The target is the archaeal protein known as Transcription regulator AsnC/Lrp ligand binding domain-containing protein.

Target sequence: MFRPRVLEAGITKLRLVSYVLIQLAPGTTKTAAKAISKIKGVKMAHAVTGPFDVIAFVEVPDLTTLSDLILAKIQNIEGVEKTQTAIVVTPDMLTPSLPRNRKNKTSDSA

Starting binder sequence: SDKEEIKAEIESQKELARKTTEEILKKIKKMGGKKAKRLEKEIKEIAKAYNEYLDALLEALDND

Modelled complex:
């Protein structure tokens, strides 16, 4: 029985991926979107139409980091009135590191 | 197995999130006021969503 390499290649460290939806005071959207995009852990931040003004795509290692990012970073940006967070839940978060049809299993538990 | 190792890490993250959420909510409650109530609601929703995310990962592993 060969060791699967999937844990060694990428899944041994979980990540939390989310979208943070941000409602802003009038007139602050462009400046706030720029500030949000510069926060460590924020991969993209775009001004959008609809009930929220900015959507931020966030990748962090855990809930503590996400919560601090929201409470200590995003909420401190001038104009931020409300945030709402959607956690990304997809099987693909487990797939990028999985060997698909590989026969080489170099990481066995036995 | 490696599948069991991933499962163990996910369970560890669920427990850490529970403890972290309790600590964060205590800090928010000390702030008081309307902002604290709004943030308390958001943190509870994030924690719930995170738990659902981790459960979905466990289900995905069981379905591979």
């Amino acid at each position: 029985m060969f060791r699967p390499r999937v844990l060694e290649a990428g899944i041994t460290k979980l990540r939390l991926v989310s979208y943070v939806l941000i409602q802003l005071a009038p007139g602050t959207t462009k400046t706030a979107a720029k500030a949000i995009s510069k926060i460590k852990g924020v991969k993209m931040a775009h001004a959008v139409t609809g009930p929220f003004d900015v959507i931020a795509f966030v990748e962090v290692p855990d809930l503590t980091t996400l919560s601090d990012l929201i409470l200590a970073k995003i909420q401190n940006i001038e104009g931020v009135e409300k945030t709402q967070t959607a956690i990304v839940v997809t099987p693909d978060m487990l797939t990028p590191s999985l060997p698909r049809n590989r026969k080489n299993k170099t990481s066995d538990s036995a | 197995s490696d599948k069991e190792e991933i499962k163990a890490e996910i369970e560890s993250q669920k427990e850490l999130a529970r403890k972290t959420t309790e600590e964060i909510l205590k800090k928010i409650k000390k702030m008081g006021g309307k902002k604290a109530k709004r943030l308390e609601k958001e943190i509870k929703e994030i924690a719930k969503a995170y738990n659902e995310y981790l459960d979905a990962l466990l289900e995905a592993l069981d379905n591979d």

Every structure and every verdict on binding here comes from computation, not from experiment.

What does Y53M, in the binder's second helix, do to the starting design?

It scores about the same, so the starting design remains the current lead. The tyrosine rests against target V89. With methionine, the binder cannot be placed reliably on the target, so what becomes of that contact is unknown.

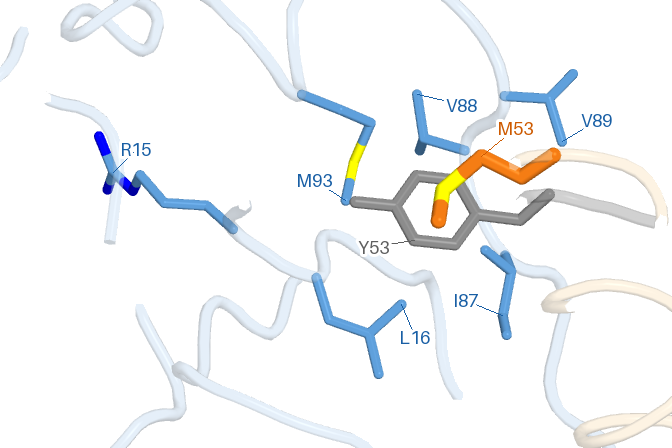
Y53M near target L16, I87 and V89, with the old side chain gray, the new one orange and target residues blue. Throughout, dashed lines are the polar contacts of just the one model drawn; the text counts only contacts that most of the models share.

How does D2E, at the start of the first helix, fare?

The result is essentially a tie, and the replacement is not kept. Glutamate carries aspartate's charge on a longer side chain. Binder D2 has no consistent partner on the target, and the variant's placement is too uncertain to show whether E2 finds one.

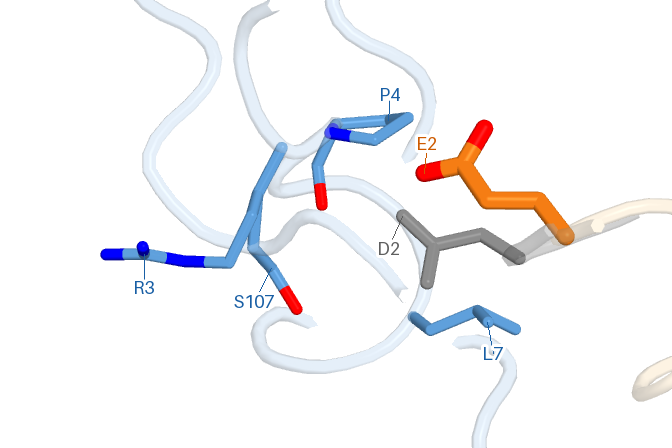
D2E, with the variant overlaid on the earlier design's pose, near target R3, P4 and L7.

What happens with A49Q in the second helix?

This step outperforms the starting design in silico and becomes the current lead. Alanine touches I87 on a target strand. Glutamine keeps that contact and hydrogen-bonds to the backbone of target T85 and I87, while binder Y53 picks up target L16. An amide suits the exposed backbone groups of a strand, which may explain the gain.

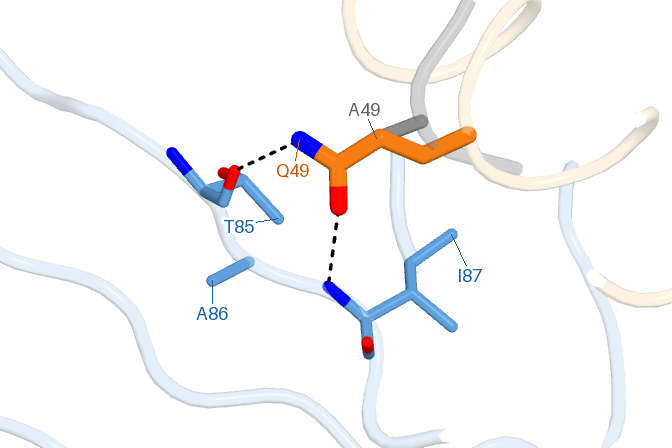
A49Q beside target T85, A86 and I87.

With Q49 in place, what comes of E9F in the first helix?

It comes out roughly level with the current lead, so E9 stays. Glutamate lies against target I11, whereas phenylalanine meets target T12 and L14, and binder Y53 gains a hydrogen bond to the backbone of target R15. The exchange of partners brings no clear predicted benefit.

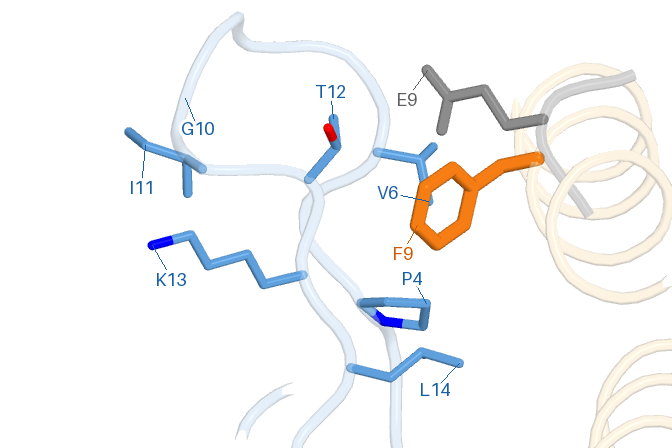
E9F with target I11, T12 and L14 among the surrounding residues.

How does the design respond to E42T in the second helix?

It underperforms in silico by a wide margin, and E42 is retained. The glutamate hydrogen-bonds to target T83 and T85 and also packs against T83. The threonine variant has no dependable pose. Being shorter and uncharged, threonine probably cannot reproduce those bonds to the strand.

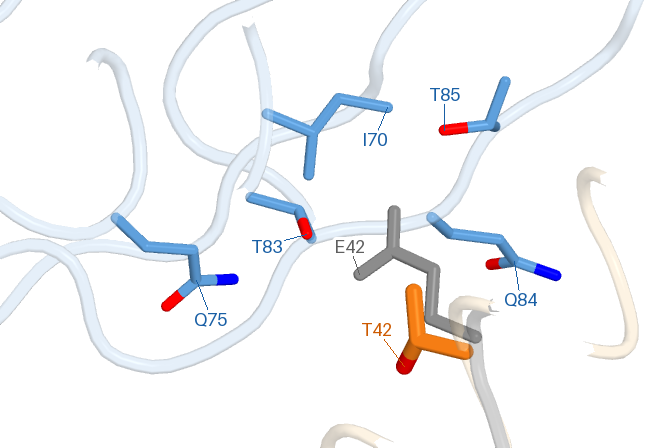
E42T, superimposed on the earlier design's pose, near target Q75, T83 and T85.

What about Q13Y in the first helix?

The variant is far inferior by the score and is set aside. Binder Q13 sits against target I11, but with tyrosine there the complex cannot be modelled with confidence. The ring may fit poorly where glutamine lies, though there is no trustworthy structure to confirm it.

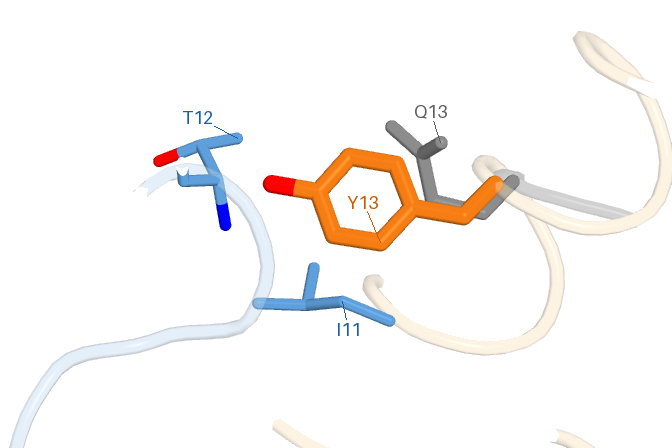
Q13Y, placed on the earlier design's pose, next to target I11 and T12.

What follows from E42D, which shortens the side chain and keeps its charge?

It heavily underperforms the current lead in silico and is dropped. No reliable pose emerges to compare with glutamate's hydrogen bonds to target T83 and T85. Since aspartate and threonine both do badly, charge alone seems insufficient, and glutamate's reach is the likely requirement.

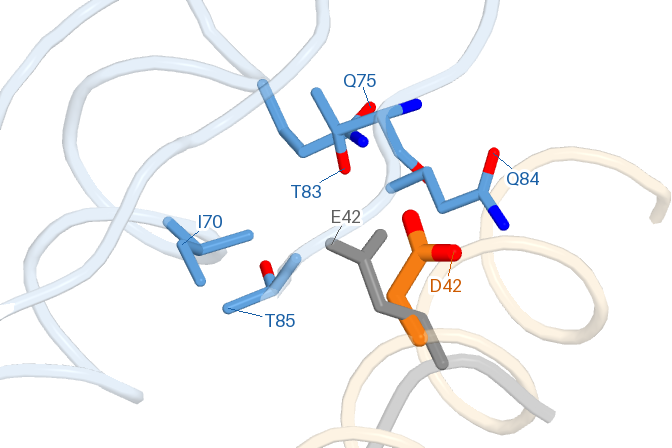
E42D, overlaid on the earlier design's pose, with target T83, Q84 and T85.

How does D2E fare now that the binder carries Q49?

This time it is superior by the score, and the current lead now holds D2E and A49Q. Neither aspartate nor glutamate steadily touches the target. The new contacts lie at the other end of the binder's sequence, where A60 and D64 meet target P4 and binder L61 meets target V6. Any effect appears indirect, and the contacts do not show how it arises.

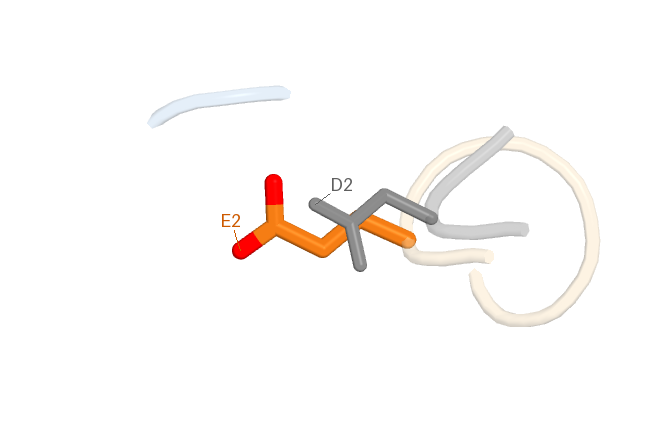
D2E, with no target residue near enough to be drawn.

What is the effect of E9Y on this current lead?

The replacement underperforms in silico and is not adopted. Tyrosine gives up glutamate's contact with target I11 for target T12 and L14, hydrogen-bonding to the T12 backbone. Meanwhile binder I6 loses target V6, binder Q13 loses target I11, and binder Y53 loses target I87. Those losses plausibly outweigh the local gains.

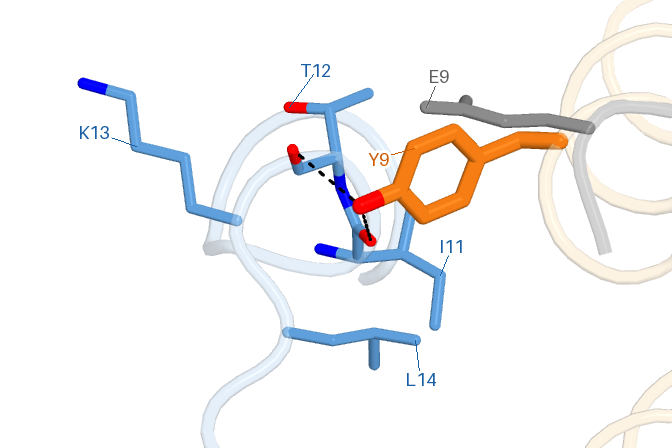
E9Y alongside target I11, T12 and L14.

What does I46A do in the middle of the second helix?

It leaves the design far inferior by the score, so I46 stays. Isoleucine packs against target T85, while alanine only grazes target L63, T85 and I87. The binder shifts, with its T20 bonding to target T64 and its E42 engaging target Q84, but its I6, Q13 and Y53 part from target V6, I11 and L16, respectively. The isoleucine's bulk probably helps seat the whole helix pair.

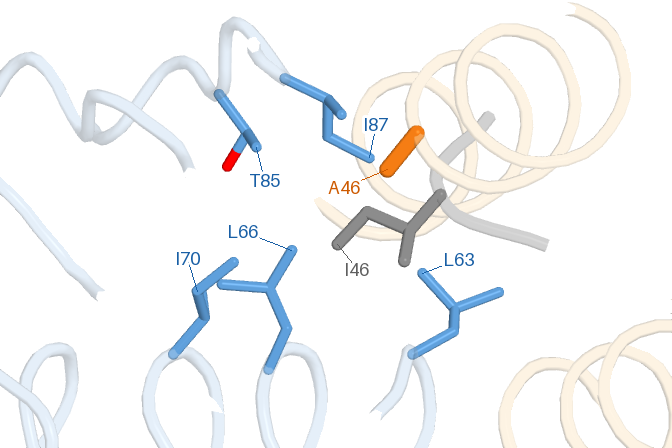
I46A amid target L63, I70, T85 and I87.

How does Q13I compare with the current lead?

In silico it underperforms severely, and glutamine is kept. Isoleucine makes no lasting contact where glutamine touches target I11. Binder Y53 gains target L14, but binder R38 loses its bond to the target E81 backbone, and binder A60 and L61 leave target P4 and V6. Together with Q13Y, this suggests that a flexible, polar side chain suits the position better than a ring or a branched hydrocarbon.

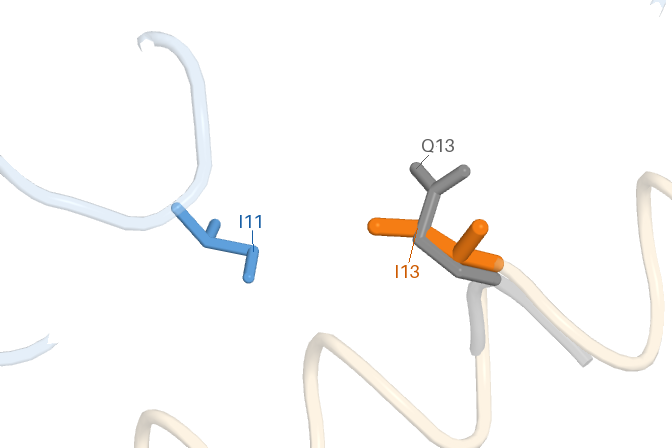
Q13I shown with target I11.

What does E9F give when both E2 and Q49 are present?

Here it is inferior by the score and goes no further. Phenylalanine touches target T12 in place of I11. Contacts also disappear between binder I6 and target L7, binder Q13 and target I11, and binder A60 and target P4. A replacement that is neutral in one design can carry a cost in a close relative.

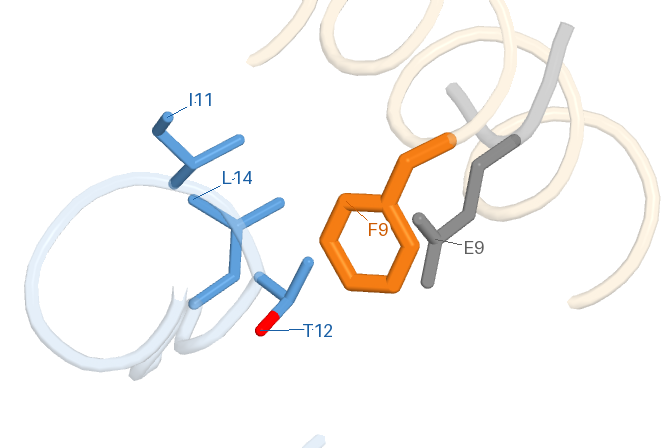
E9F near target I11, T12 and L14.

What happens with I43M in the second helix?

This step outperforms in silico by a large margin, and I43M joins D2E and A49Q in the current lead. Isoleucine contacts target L71, whereas methionine spans S67 and L71, a turn apart on a target helix. Hydrogen bonds appear from binder E9 to the target T12 backbone, binder K35 to target N76, and binder E42 to the target T83 backbone.

In exchange, binder I28 leaves target L71, and binder E42 and I46 lose their hold on target T85. The longer, unbranched methionine may let the helices settle together more favorably, with effects across the interface.

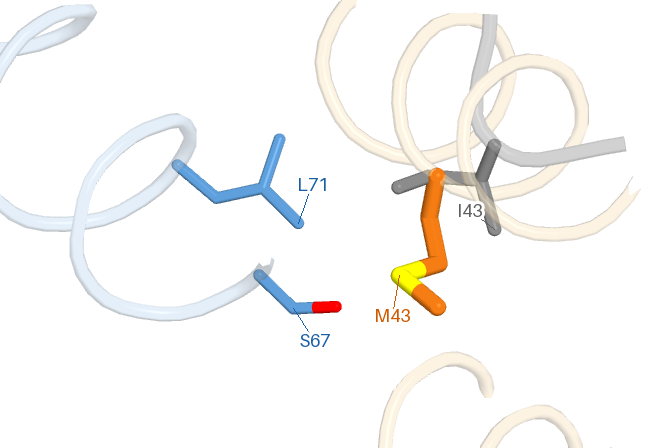
I43M beside target S67 and L71.

With M43 in place, how does E9Y do?

By the score it is inferior, so glutamate remains. In the current lead, binder E9 packs against target G10 and I11 and hydrogen-bonds to the backbone of I11 and T12. Tyrosine touches only target L14, and binder I10 loses target I11. A carboxylate is well suited to accepting bonds from backbone amides, which may be why neither aromatic residue brings a gain here.

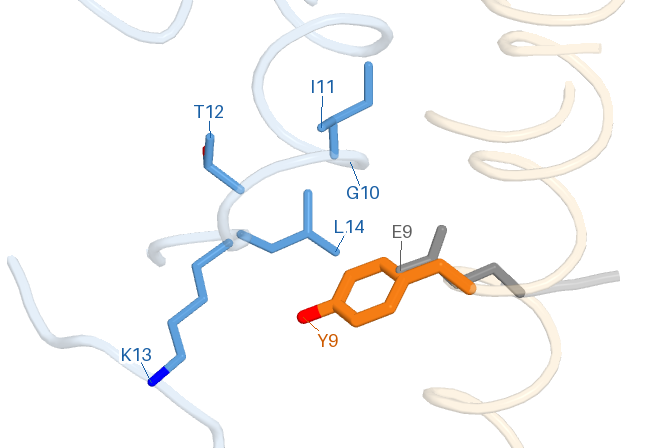
E9Y with the target stretch from G10 to L14.

What results from A17W in the first helix?

The variant underperforms greatly in silico and is discarded. Alanine only brushes target L63, and with tryptophan no convincing placement is found. Light contact need not mean spare room, and the large ring may crowd the target helix.

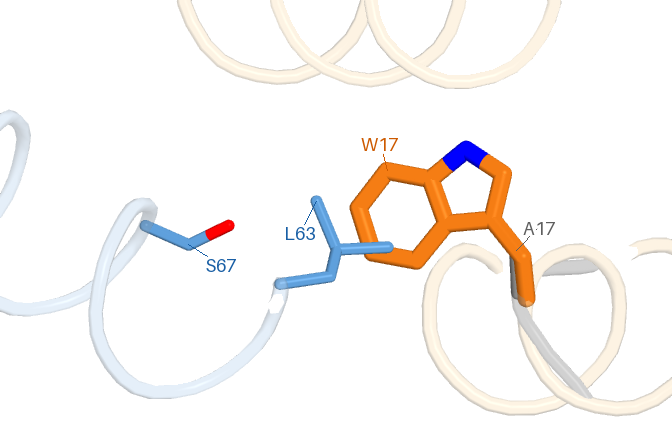
A17W, superimposed on the earlier design's pose, near target L63 and S67.

Where does Y53I leave the design?

It is inferior to the current lead by the score, and Y53 stays. Tyrosine covers target L16, I87 and V89, while isoleucine keeps only I87 and V89. Binder Q49 regains backbone bonds to target T85 and I87 that the current lead lacks, but binder I46 trades target I70 and L71 for T85, and binder Y50 loses target I87. The lost hydrophobic packing seems to count for more than the recovered bonds.

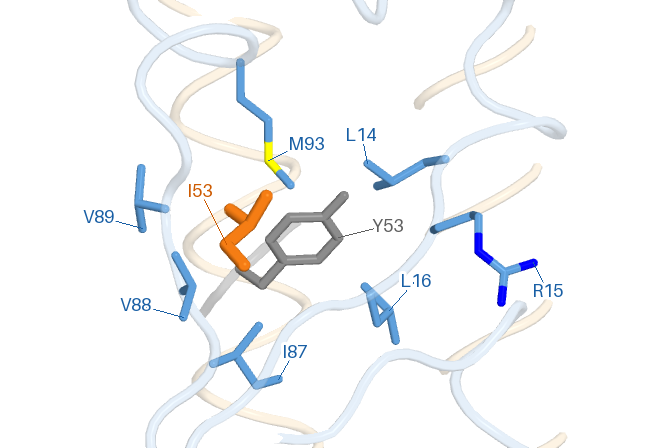
Y53I among target L16, I87 and V89.

How does T21Y in the first helix turn out?

It underperforms in silico and is left out. Threonine scarcely reaches target L63, and tyrosine finds no stable partner. Binder I28, M43 and I46 gain packing with target L71, I70 and T85, respectively, but the hydrogen bonds that arrived with I43M, from binder E9, K35 and E42, vanish. Their loss may account for the decline.

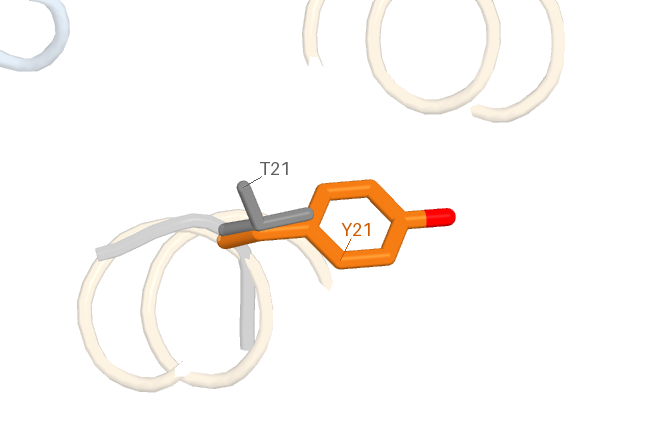
T21Y, with the old binder overlaid on the new pose and no target residue close enough to draw.

What about I24L, a swap between isomers in the first helix?

Leucine proves inferior by the score, so isoleucine is retained. Both side chains only skim target S67 and L71, and the contacts do not explain the difference.

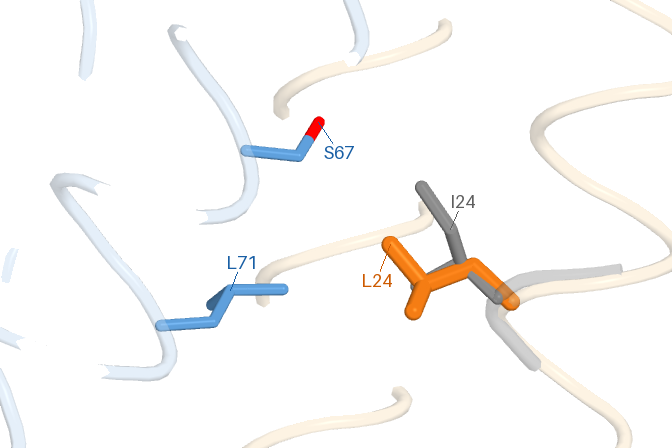
I24L next to target S67 and L71.

What does Y53M do in the current lead?

It underperforms in silico, unlike its tie in the starting design, and is not kept. Methionine preserves tyrosine's contacts with target L16, I87 and V89 and adds target M93, so no lost partner explains the result. In this version of the binder, a flat ring may fit the patch better than a flexible chain.

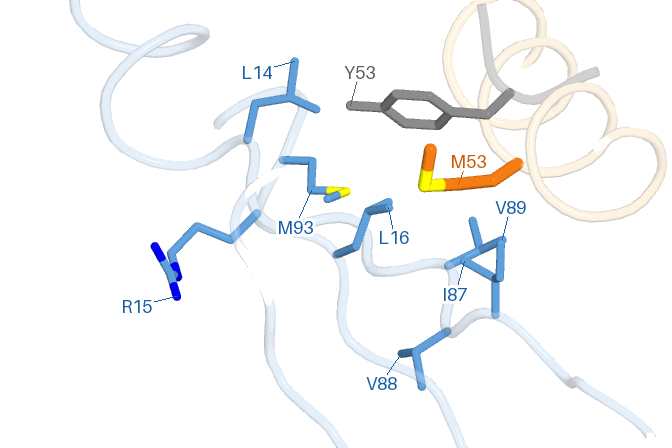
Y53M with target L16, I87, V89 and M93.

Which design is best overall?

The binder carrying D2E, A49Q and I43M is the best, and it far outperforms the starting design in silico, with a confidently predicted interface.

Final binder sequence: SEKEEIKAEIESQKELARKTTEEILKKIKKMGGKKAKRLEKEMKEIAKQYNEYLDALLEALDND

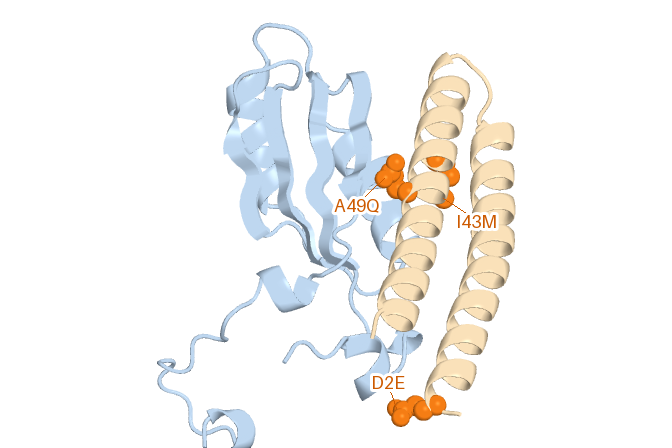
The whole final complex, with the target pale blue, the binder pale orange and the side chains from D2E, A49Q and I43M as orange spheres.

What does this target want from a binder?

The predictions favor a second helix with substantial hydrophobic side chains: a flexible M43 against target S67 and L71, a bulky I46 against target I70 and L71, and aromatic Y50 and Y53 over the patch formed by target L16, L63, I87 and V89. Beside them, they favor a glutamate at binder position 42, long enough to hydrogen-bond to target T83. Binder K35 and R38 add bonds to target N76 and Q75, though neither they nor Y50 are tested by replacement. Glutamine is preferred to alanine at position 49, where it ends up packing against target I87 without its earlier backbone bonds.

On the first helix, the modelled interface uses E9 to bond to the backbone of target I11 and T12, while binder I6 and I10 cover target L7 and I11. The predictions also favor keeping binder Q13, a small A17, T21 and I24, and prefer E2 once Q49 is present, although these make little direct contact in the final model.

They disfavor shortening binder E42 or I46, placing aromatic rings at positions 9, 13, 17 or 21, putting isoleucine at position 13, and exchanging Y53 for isoleucine or methionine in the final design. A new local contact is no guarantee of better predicted binding, so each replacement is best judged across the whole interface and in the design that will carry it.